Scientist: The target is 7,8-dihydroneopterin aldolase from Bacillota: MSHRVTLKNMVFYGFHGVYEFERELGQRFYVDLDMKADLSQAGKSDRLEETVDYVTIYNQTREIVENQRFQLLEALSYRIAGEVLRLHPLVEEVIVRIRKPSVPIAAALEYVEVEAVRRQGE

The starting design is a nanobody, numbered sequentially along its chain: QVQLVESGGGLVQPGGSLRLSCAASGFTFELYSMIWVRQAPGKGPEWIAYIYDQGSRPRDDSTKGRFTISRDNAKNTLYLQMTSLKPEDTALYYCARPEGMYTPTLYRGPGTQVTVSS

This is the structural model for those sequences.
């Protein structure tokens, strides 16, 4: 049996972007994590050590978004996905979605979203 | 042609206030983020604040909350409200607009001088 754990619409203040002013002044970024794992043992045992520790994952994601700087959302999403898989072996697959609501060009859109999908062993 | 023209600078005593304006023309103003930049003699440019084109959340860490960016899209004008001015705020202040997504270049105005002195 396969299960999913989702952290949806986490909000962080980060310093990512191609423009220097973005990296110096920052903005809000919105992050989803969608994780696939076999949680059947946790479902049977009701023990914390047998499930995905989403509080720790939240804090680890926050640390990356708030304290590291990338030019590209692709690089940021790739880093987050890699750290989730490295630190949480129970997670078989993670989908990271990052939304940037501010677009510095003449565009009539609500946000730009980058999505990365990574699996254990990739 | 993209044009940005700053005004409102001048000589002010420490602790004083100024409101800078940036009149924009030659582009659809409300569709662009706008930036205030300052440059003191012998120093590189310093980013002051920027504002989005839709429900902005301006941030200004370099001035510790003394400066506030705003815009009036109906008048194609960007503003910088400056308070509690200090001698180290003395600089040429200019507004800027991003050129494109993959080219980190900016269109800039000629600037307006702010001098904070007793």
């Amino acid at each position: 049996m396969s299960h999913r754990v989702t952290l949806k619409n986490m909000v962080f203040y980060g310093f990512h972007g191609v423009y220097e002013f973005e990296r110096e002044l920052g903005q809000r970024f919105y992050v989803d994590l969608d994780m696939k794992a076999d949680l059947s043992q946790a479902g049977k045992s009701d023990r914390l050590e047998e499930t995905v520790d989403y509080v720790t994952i939240y804090n680890q994601t926050r640390e990356i978004v708030e304290n590291q700087r990338f030019q590209l959302l692709e690089a940021l999403s790739y880093r987050i996905a890699g750290e989730v898989l490295r630190l949480h072996p129970l997670v078989e697959e993670v989908i990271v979605r990052i939304r940037k609501p501010s677009v510095p060009i003449a565009a009539a859109l609500e946000y730009v979203e980058v999505e990365a999908v990574r699996r254990q062993g990739e | 042609q993209v044009q940005l023209v700053e005004s409102g600078g001048g000589l002010v005593q420490p602790g004083g206030s100024l409101r800078l304006s940036c009149a924009a023309s030659g582009f659809t103003f409300e569709l662009y983020s706008m930036i205030w930049v300052r440059q003191a003699p012998g120093k590189g440019p310093e980013w002051i604040a920027y504002i989005y084109d839709q429900g902005s959340r301006p941030r200004d860490d370099s001035t510790k909350g003394r400066f506030t960016i705003s815009r009036d899209n109906a008048k194609n004008t960007l503003y910088l409200q400056m308070t509690s001015l200090k001698p180290e705020d003395t600089a040429l202040y200019y507004c800027a607009r991003p050129e494109g997504m993959y080219t980190p270049t900016l269109y800039r105005g000629p600037g307006t001088q702010v001098t904070v002195s007793s």

How does it sit on the target?

Colleague: It has no reliable placement, so its contacts can't be assigned. Every structure and binding effect we discuss is computed, not measured.

Scientist: True or false: with Y to Q at position 50, in CDR2, the nanobody binds less well than the start.

Colleague: True, by prediction. Neither version settles into place, so contacts can't explain why.

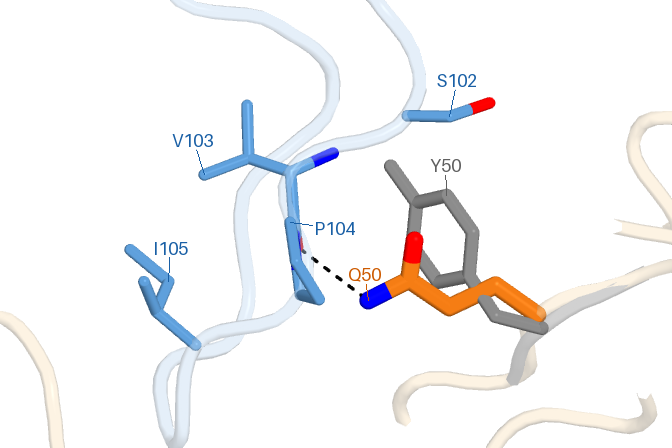
Y to Q at position 50, overlaid near target S102, V103, P104 and I105, with the old side chain gray, the new orange and the target blue. In every panel, a dashed line is a polar contact in that particular model; some don't hold up in repeat predictions, and the text doesn't count them.

Scientist: How does P to Y at position 98, in CDR3, alter recognition?

Colleague: Predicted recognition worsens, and the placement stays uncertain.

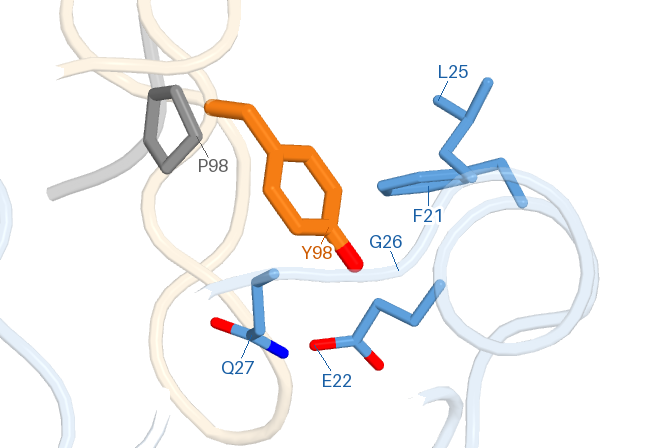
P to Y at position 98, overlaid near target F21, E22 and L25.

Scientist: Is a candidate with Y to T at position 52, in CDR2, and T to V at position 103, in CDR3, worse at binding?

Colleague: Yes, it is predicted to be worse. It has no dependable orientation, and neither change can be singled out.

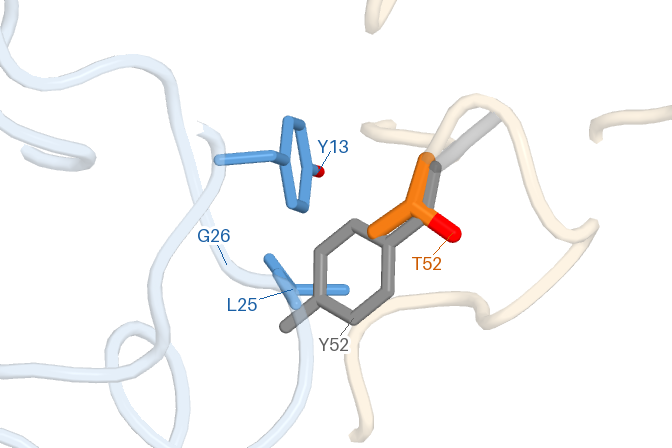
Y to T at position 52, overlaid near target Y13, L25 and G26.

Scientist: Do P to W at position 98 and T to W at position 105, both in CDR3, compromise binding?

Colleague: Yes, as modelled. The added aromatic bulk brings no defined interface.

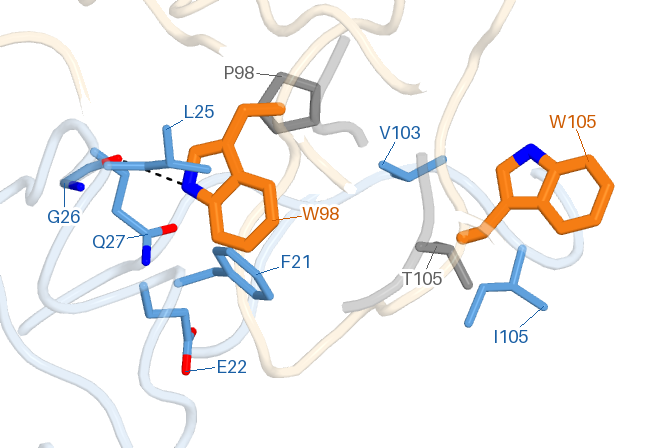
P to W at position 98 and T to W at position 105, overlaid near target F21, L25 and I105.

Scientist: Would L to F at position 31, in CDR1, mature affinity?

Colleague: No, predicted affinity stays about flat, and the larger hydrophobic side chain leaves the placement unresolved.

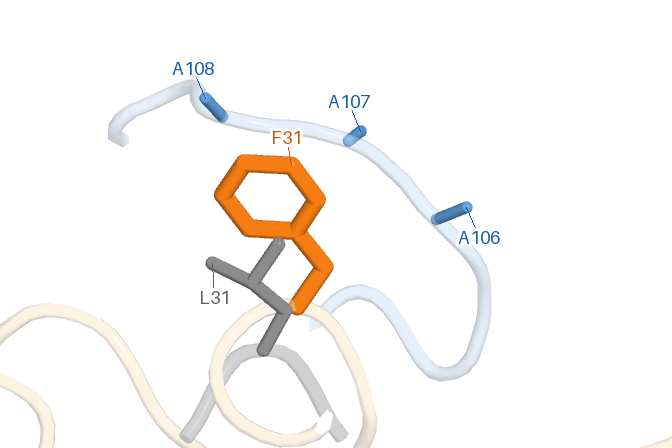
L to F at position 31, with target A106, A107 and A108.

Scientist: Compare G to S at position 100, in CDR3, with the start: which binds more tightly?

Colleague: Neither; they look equivalent in the predictions, and neither is reliably placed.

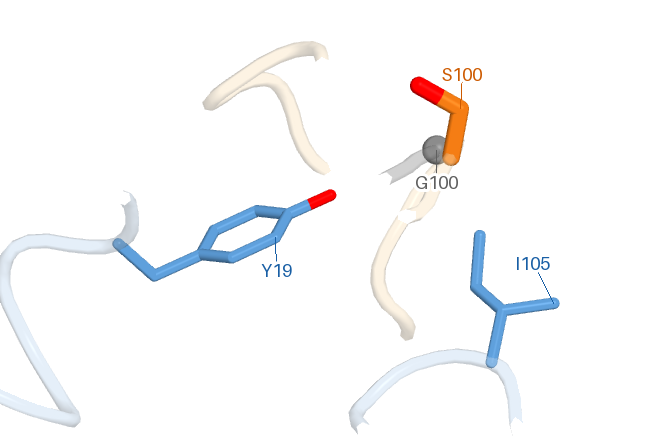
G to S at position 100, with target Y19 and I105.

Scientist: True or false: with E to L at position 99, in CDR3, the nanobody binds less well.

Colleague: True, according to the prediction. A charged side chain gives way to a hydrophobic one, but neither version has a settled interface to explain the decline. The start remains the working design.

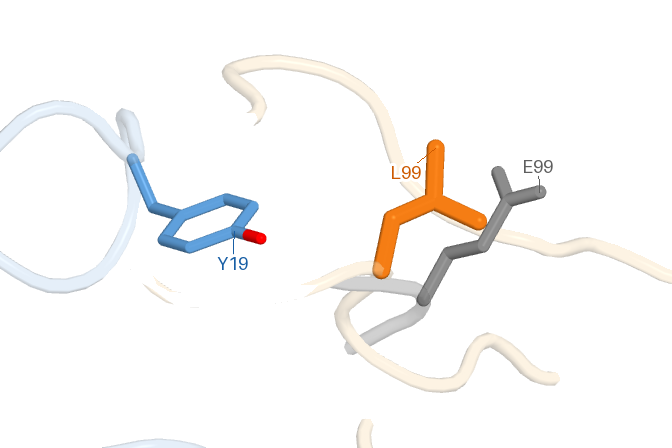
E to L at position 99, with target Y19.

Scientist: How do S to L at position 33, in CDR1, and M to D at position 101, in CDR3, alter recognition?

Colleague: Predicted recognition improves, and this becomes the working design. There is now a defined interface, where binder L33 rests against F21 on a target helix, while binder D101 makes no lasting contact. Leucine plausibly offers that ring a hydrophobic surface that serine lacks, but the changes come together, so neither earns the credit alone.

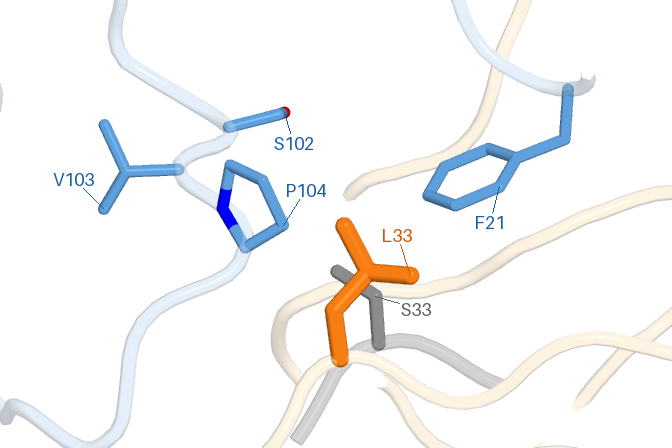
S to L at position 33, with target F21, S102, V103 and P104.

Scientist: In CDR2, Y52 now lies against target S102 and hydrogen-bonds to the backbone of target A107 and L109, while P58 meets target L25. Is a candidate with Y to N at position 52 and P to F at position 58 worse at binding?

Colleague: Yes, far worse by prediction, and the defined placement disappears. Losing the tyrosine's contacts or accommodating a bulky phenylalanine could be responsible.

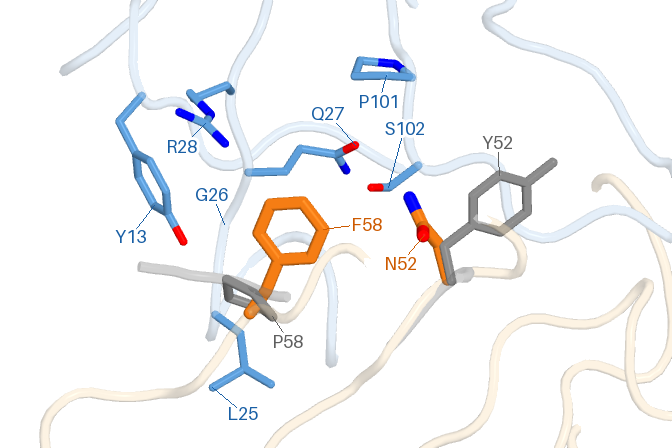
Y to N at position 52 and P to F at position 58, overlaid near target Y13, L25 and S102.

Scientist: Binder P98 nestles against target Y19, F21 and P104. Does P to A at position 98 compromise binding?

Colleague: Yes, predicted binding weakens and the orientation becomes uncertain. Tyrosine here, and tryptophan in a paired change, also fare worse in the starting design, so proline's compact, rigid ring probably suits this spot.

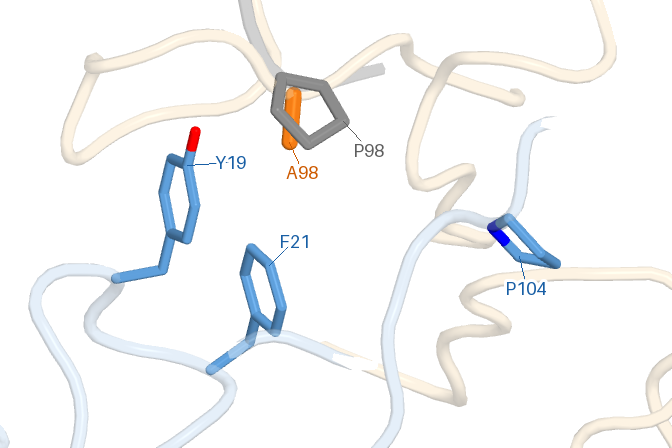
P to A at position 98, with target Y19, F21 and P104.

Scientist: Would P to S at position 58, replacing the proline against target L25, mature affinity?

Colleague: No, computed affinity stays about level, so proline is kept. Serine only grazes target G26, and two hydrogen bonds go: binder Y52 to the target A107 backbone, and the binder R59 backbone to target Y13. These contacts seem dispensable in this setting.

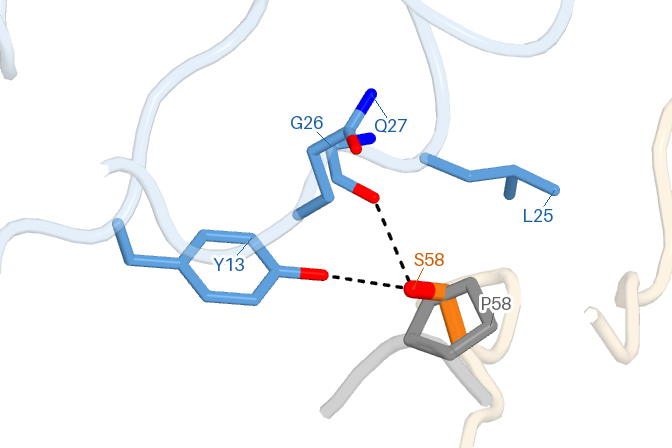
P to S at position 58, with target Y13, L25, G26 and Q27.

Scientist: Binder Y50 presses against target F21 and L25 and hydrogen-bonds to the target G26 backbone. Binder G100 brushes target Y19, P104, I105 and A106. Which binds more tightly, the working design or a candidate with Y to V at position 50 and G to K at position 100?

Colleague: The working design, by a wide predicted margin. The candidate has no settled position. Valine lacks tyrosine's reach and hydroxyl, and lysine may crowd the target loops, but the effects can't be separated.

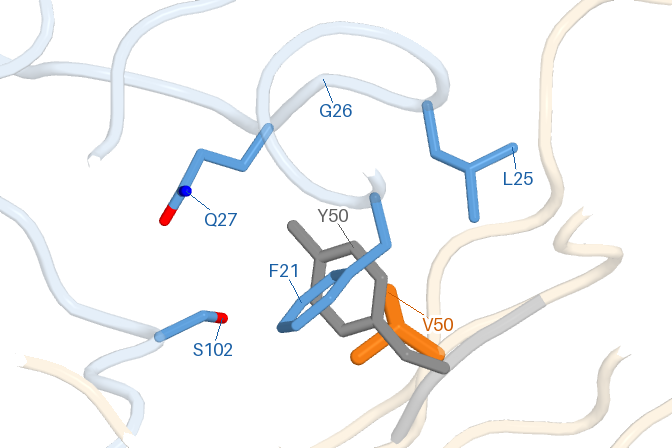
Y to V at position 50, overlaid near target F21, L25 and G26.

Scientist: In CDR3, L106 leans on target Y19. True or false: with L to T at position 106, the nanobody binds less well.

Colleague: True, far less well in the prediction, and it loses its defined placement. Threonine is shorter and more polar, which suggests that hydrophobic cover for that ring matters.

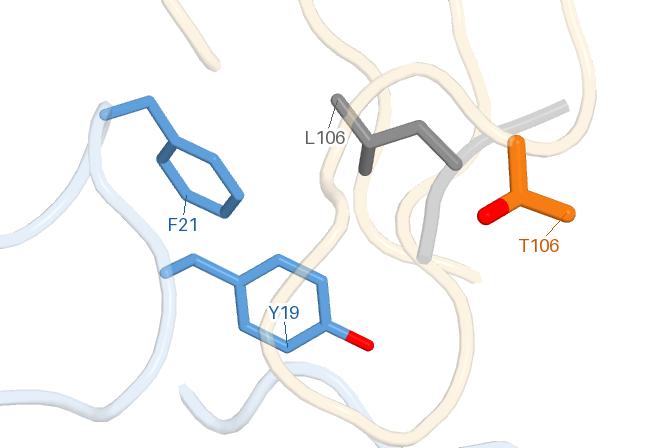
L to T at position 106, overlaid near target Y19 and F21.

Scientist: Binder T105, like G100, only skims target Y19. How do G to D at position 100 and T to I at position 105 alter recognition?

Colleague: Predicted recognition worsens greatly, leaving no reliable interface. Both candidates with a charge at position 100 fare badly, whereas serine is neutral in the starting design. A small, uncharged residue may suit it, though each charge arrives with a second change.

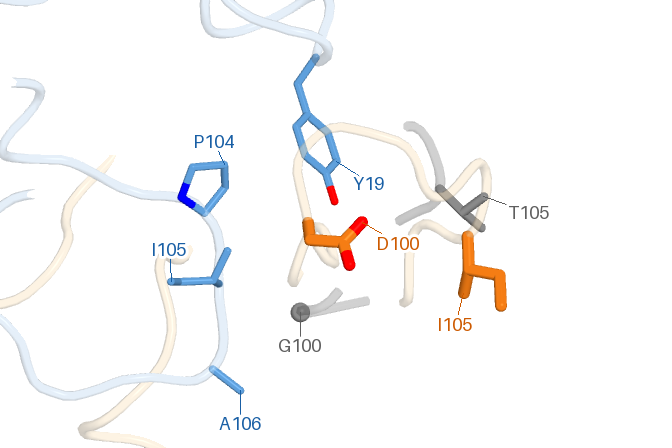
G to D at position 100 and T to I at position 105, overlaid near target Y19, P104, I105 and A106.

Scientist: In CDR3, Y102 sits against target V18. Is a candidate with Y to G at position 102 worse at binding?

Colleague: No, it is predicted to be about equivalent, and the working design stands. Glycine scarcely reaches target V18. Binder Y52 also loses its bond to target A107, and binder P58 and P98 lose contact with target L25 and F21, respectively. The ring appears unnecessary, though the contacts don't explain why these losses cost so little.

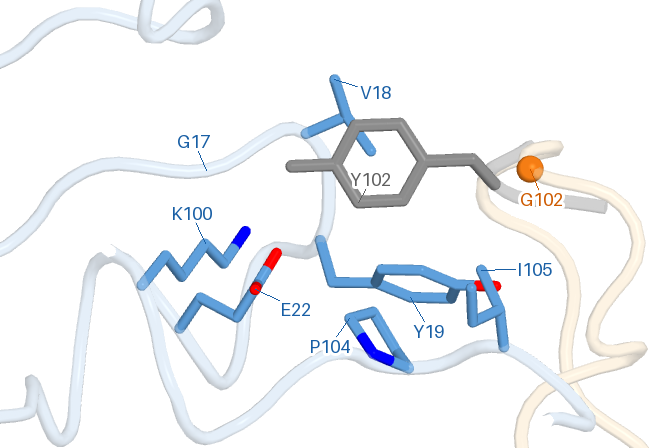
Y to G at position 102, with target V18, Y19 and P104.

Scientist: Binder Y52 touches target S102 and bonds to the backbone of target A107 and L109. Does Y to D at position 52 compromise binding?

Colleague: No, it is a large predicted improvement and joins the working design. Aspartate gives up those backbone bonds but stays against target S102 and now hydrogen-bonds to it. A short hydrogen-bond acceptor may fit this loop better than a large ring. Asparagine and threonine can also accept such bonds, but appear only in paired changes, so whether the charge matters is unclear.

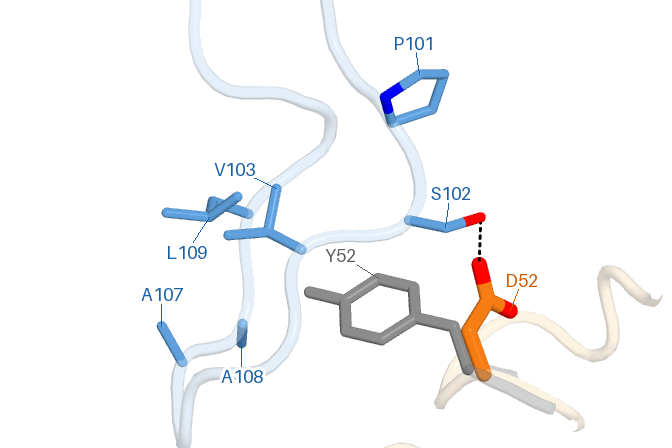
Y to D at position 52, with target S102, A107 and L109.

Scientist: In CDR2, R59 lies against Y13 on a target strand and hydrogen-bonds to it through its own backbone. Would R to V at position 59 mature affinity?

Colleague: No, it erodes predicted affinity. Valine keeps both interactions, so the contacts don't account for the decline.

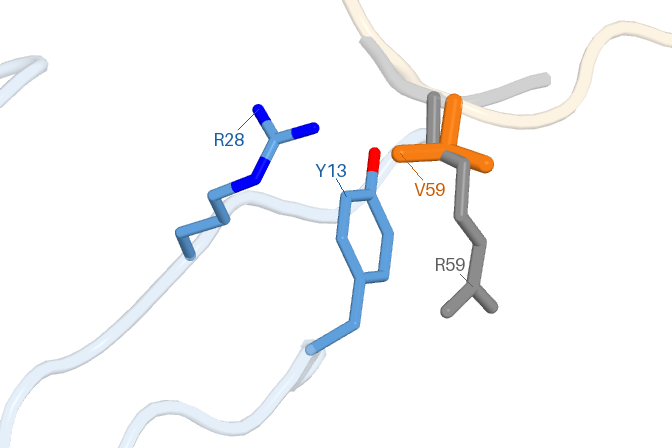
R to V at position 59, with target Y13 and R28.

Scientist: In CDR2, D52 bonds to target S102, and Q54 to the target L109 backbone. Which binds more tightly, the working design or a candidate with D to G at position 52 and Q to D at position 54?

Colleague: The working design is expected to. Binder G52 has no consistent contact, and D54 only brushes target P101 and S102. Binder S56 gains a hydrogen bond to target S102, and binder P104 meets target V18, but these apparently don't make up for the lost bonds.

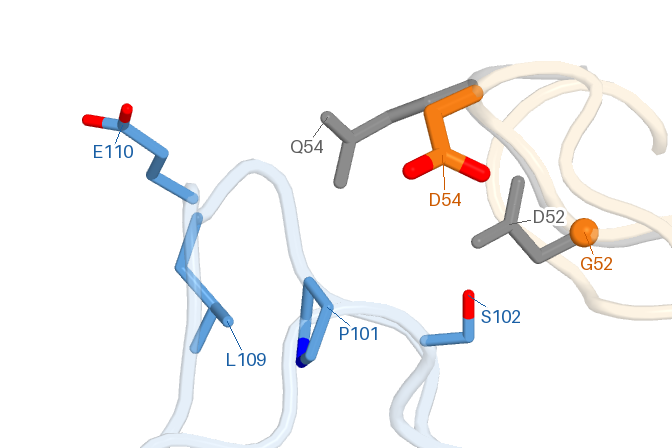
D to G at position 52 and Q to D at position 54, with target P101, S102 and L109.

Scientist: Which design comes out best overall?

Colleague: The one with S to L at position 33, Y to D at position 52 and M to D at position 101. It has a confidently modelled interface and is predicted to bind far better than the start. Its sequence is: QVQLVESGGGLVQPGGSLRLSCAASGFTFELYLMIWVRQAPGKGPEWIAYIDDQGSRPRDDSTKGRFTISRDNAKNTLYLQMTSLKPEDTALYYCARPEGDYTPTLYRGPGTQVTVSS

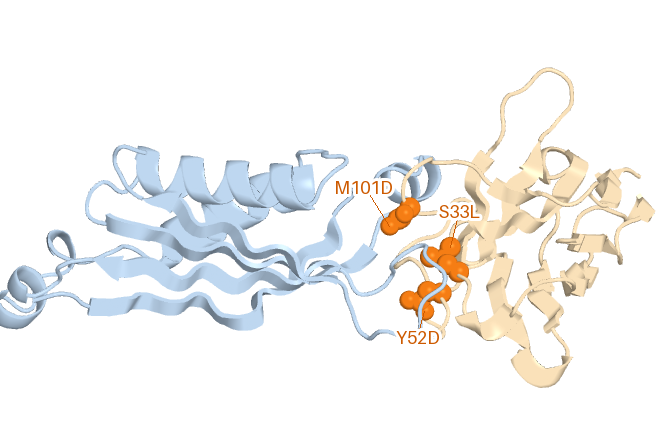
The whole complex, with the target pale blue, the binder pale orange and the side chains that differ from the start as orange spheres.

Scientist: What does this target want from a binder?

Colleague: The predictions favor hydrophobic cover for target F21, L25 and Y19. Binder L33, I35, Y50 and framework W47 gather around target F21, with W47, Y50 and P58 meeting target L25. Binder P98 bridges target F21 and Y19, and binder P104 and L106 also cover Y19. Single changes support keeping tyrosine at position 50, proline at 98, leucine at 106 and, for less clear reasons, arginine at 59.

Around that core the predictions favor well-placed hydrogen bonds, notably from a short aspartate at position 52 to target S102. Binder W47 bonds to target E20, binder Y50 and Q54 to the target backbone, and the backbone of binder G100 and T103 to target Y19.

Binder positions 58 and 102 tolerate smaller residues without gain. The predictions argue against replacing proline at 98, putting a shorter polar residue at 106 and, more tentatively, placing a charge at 100.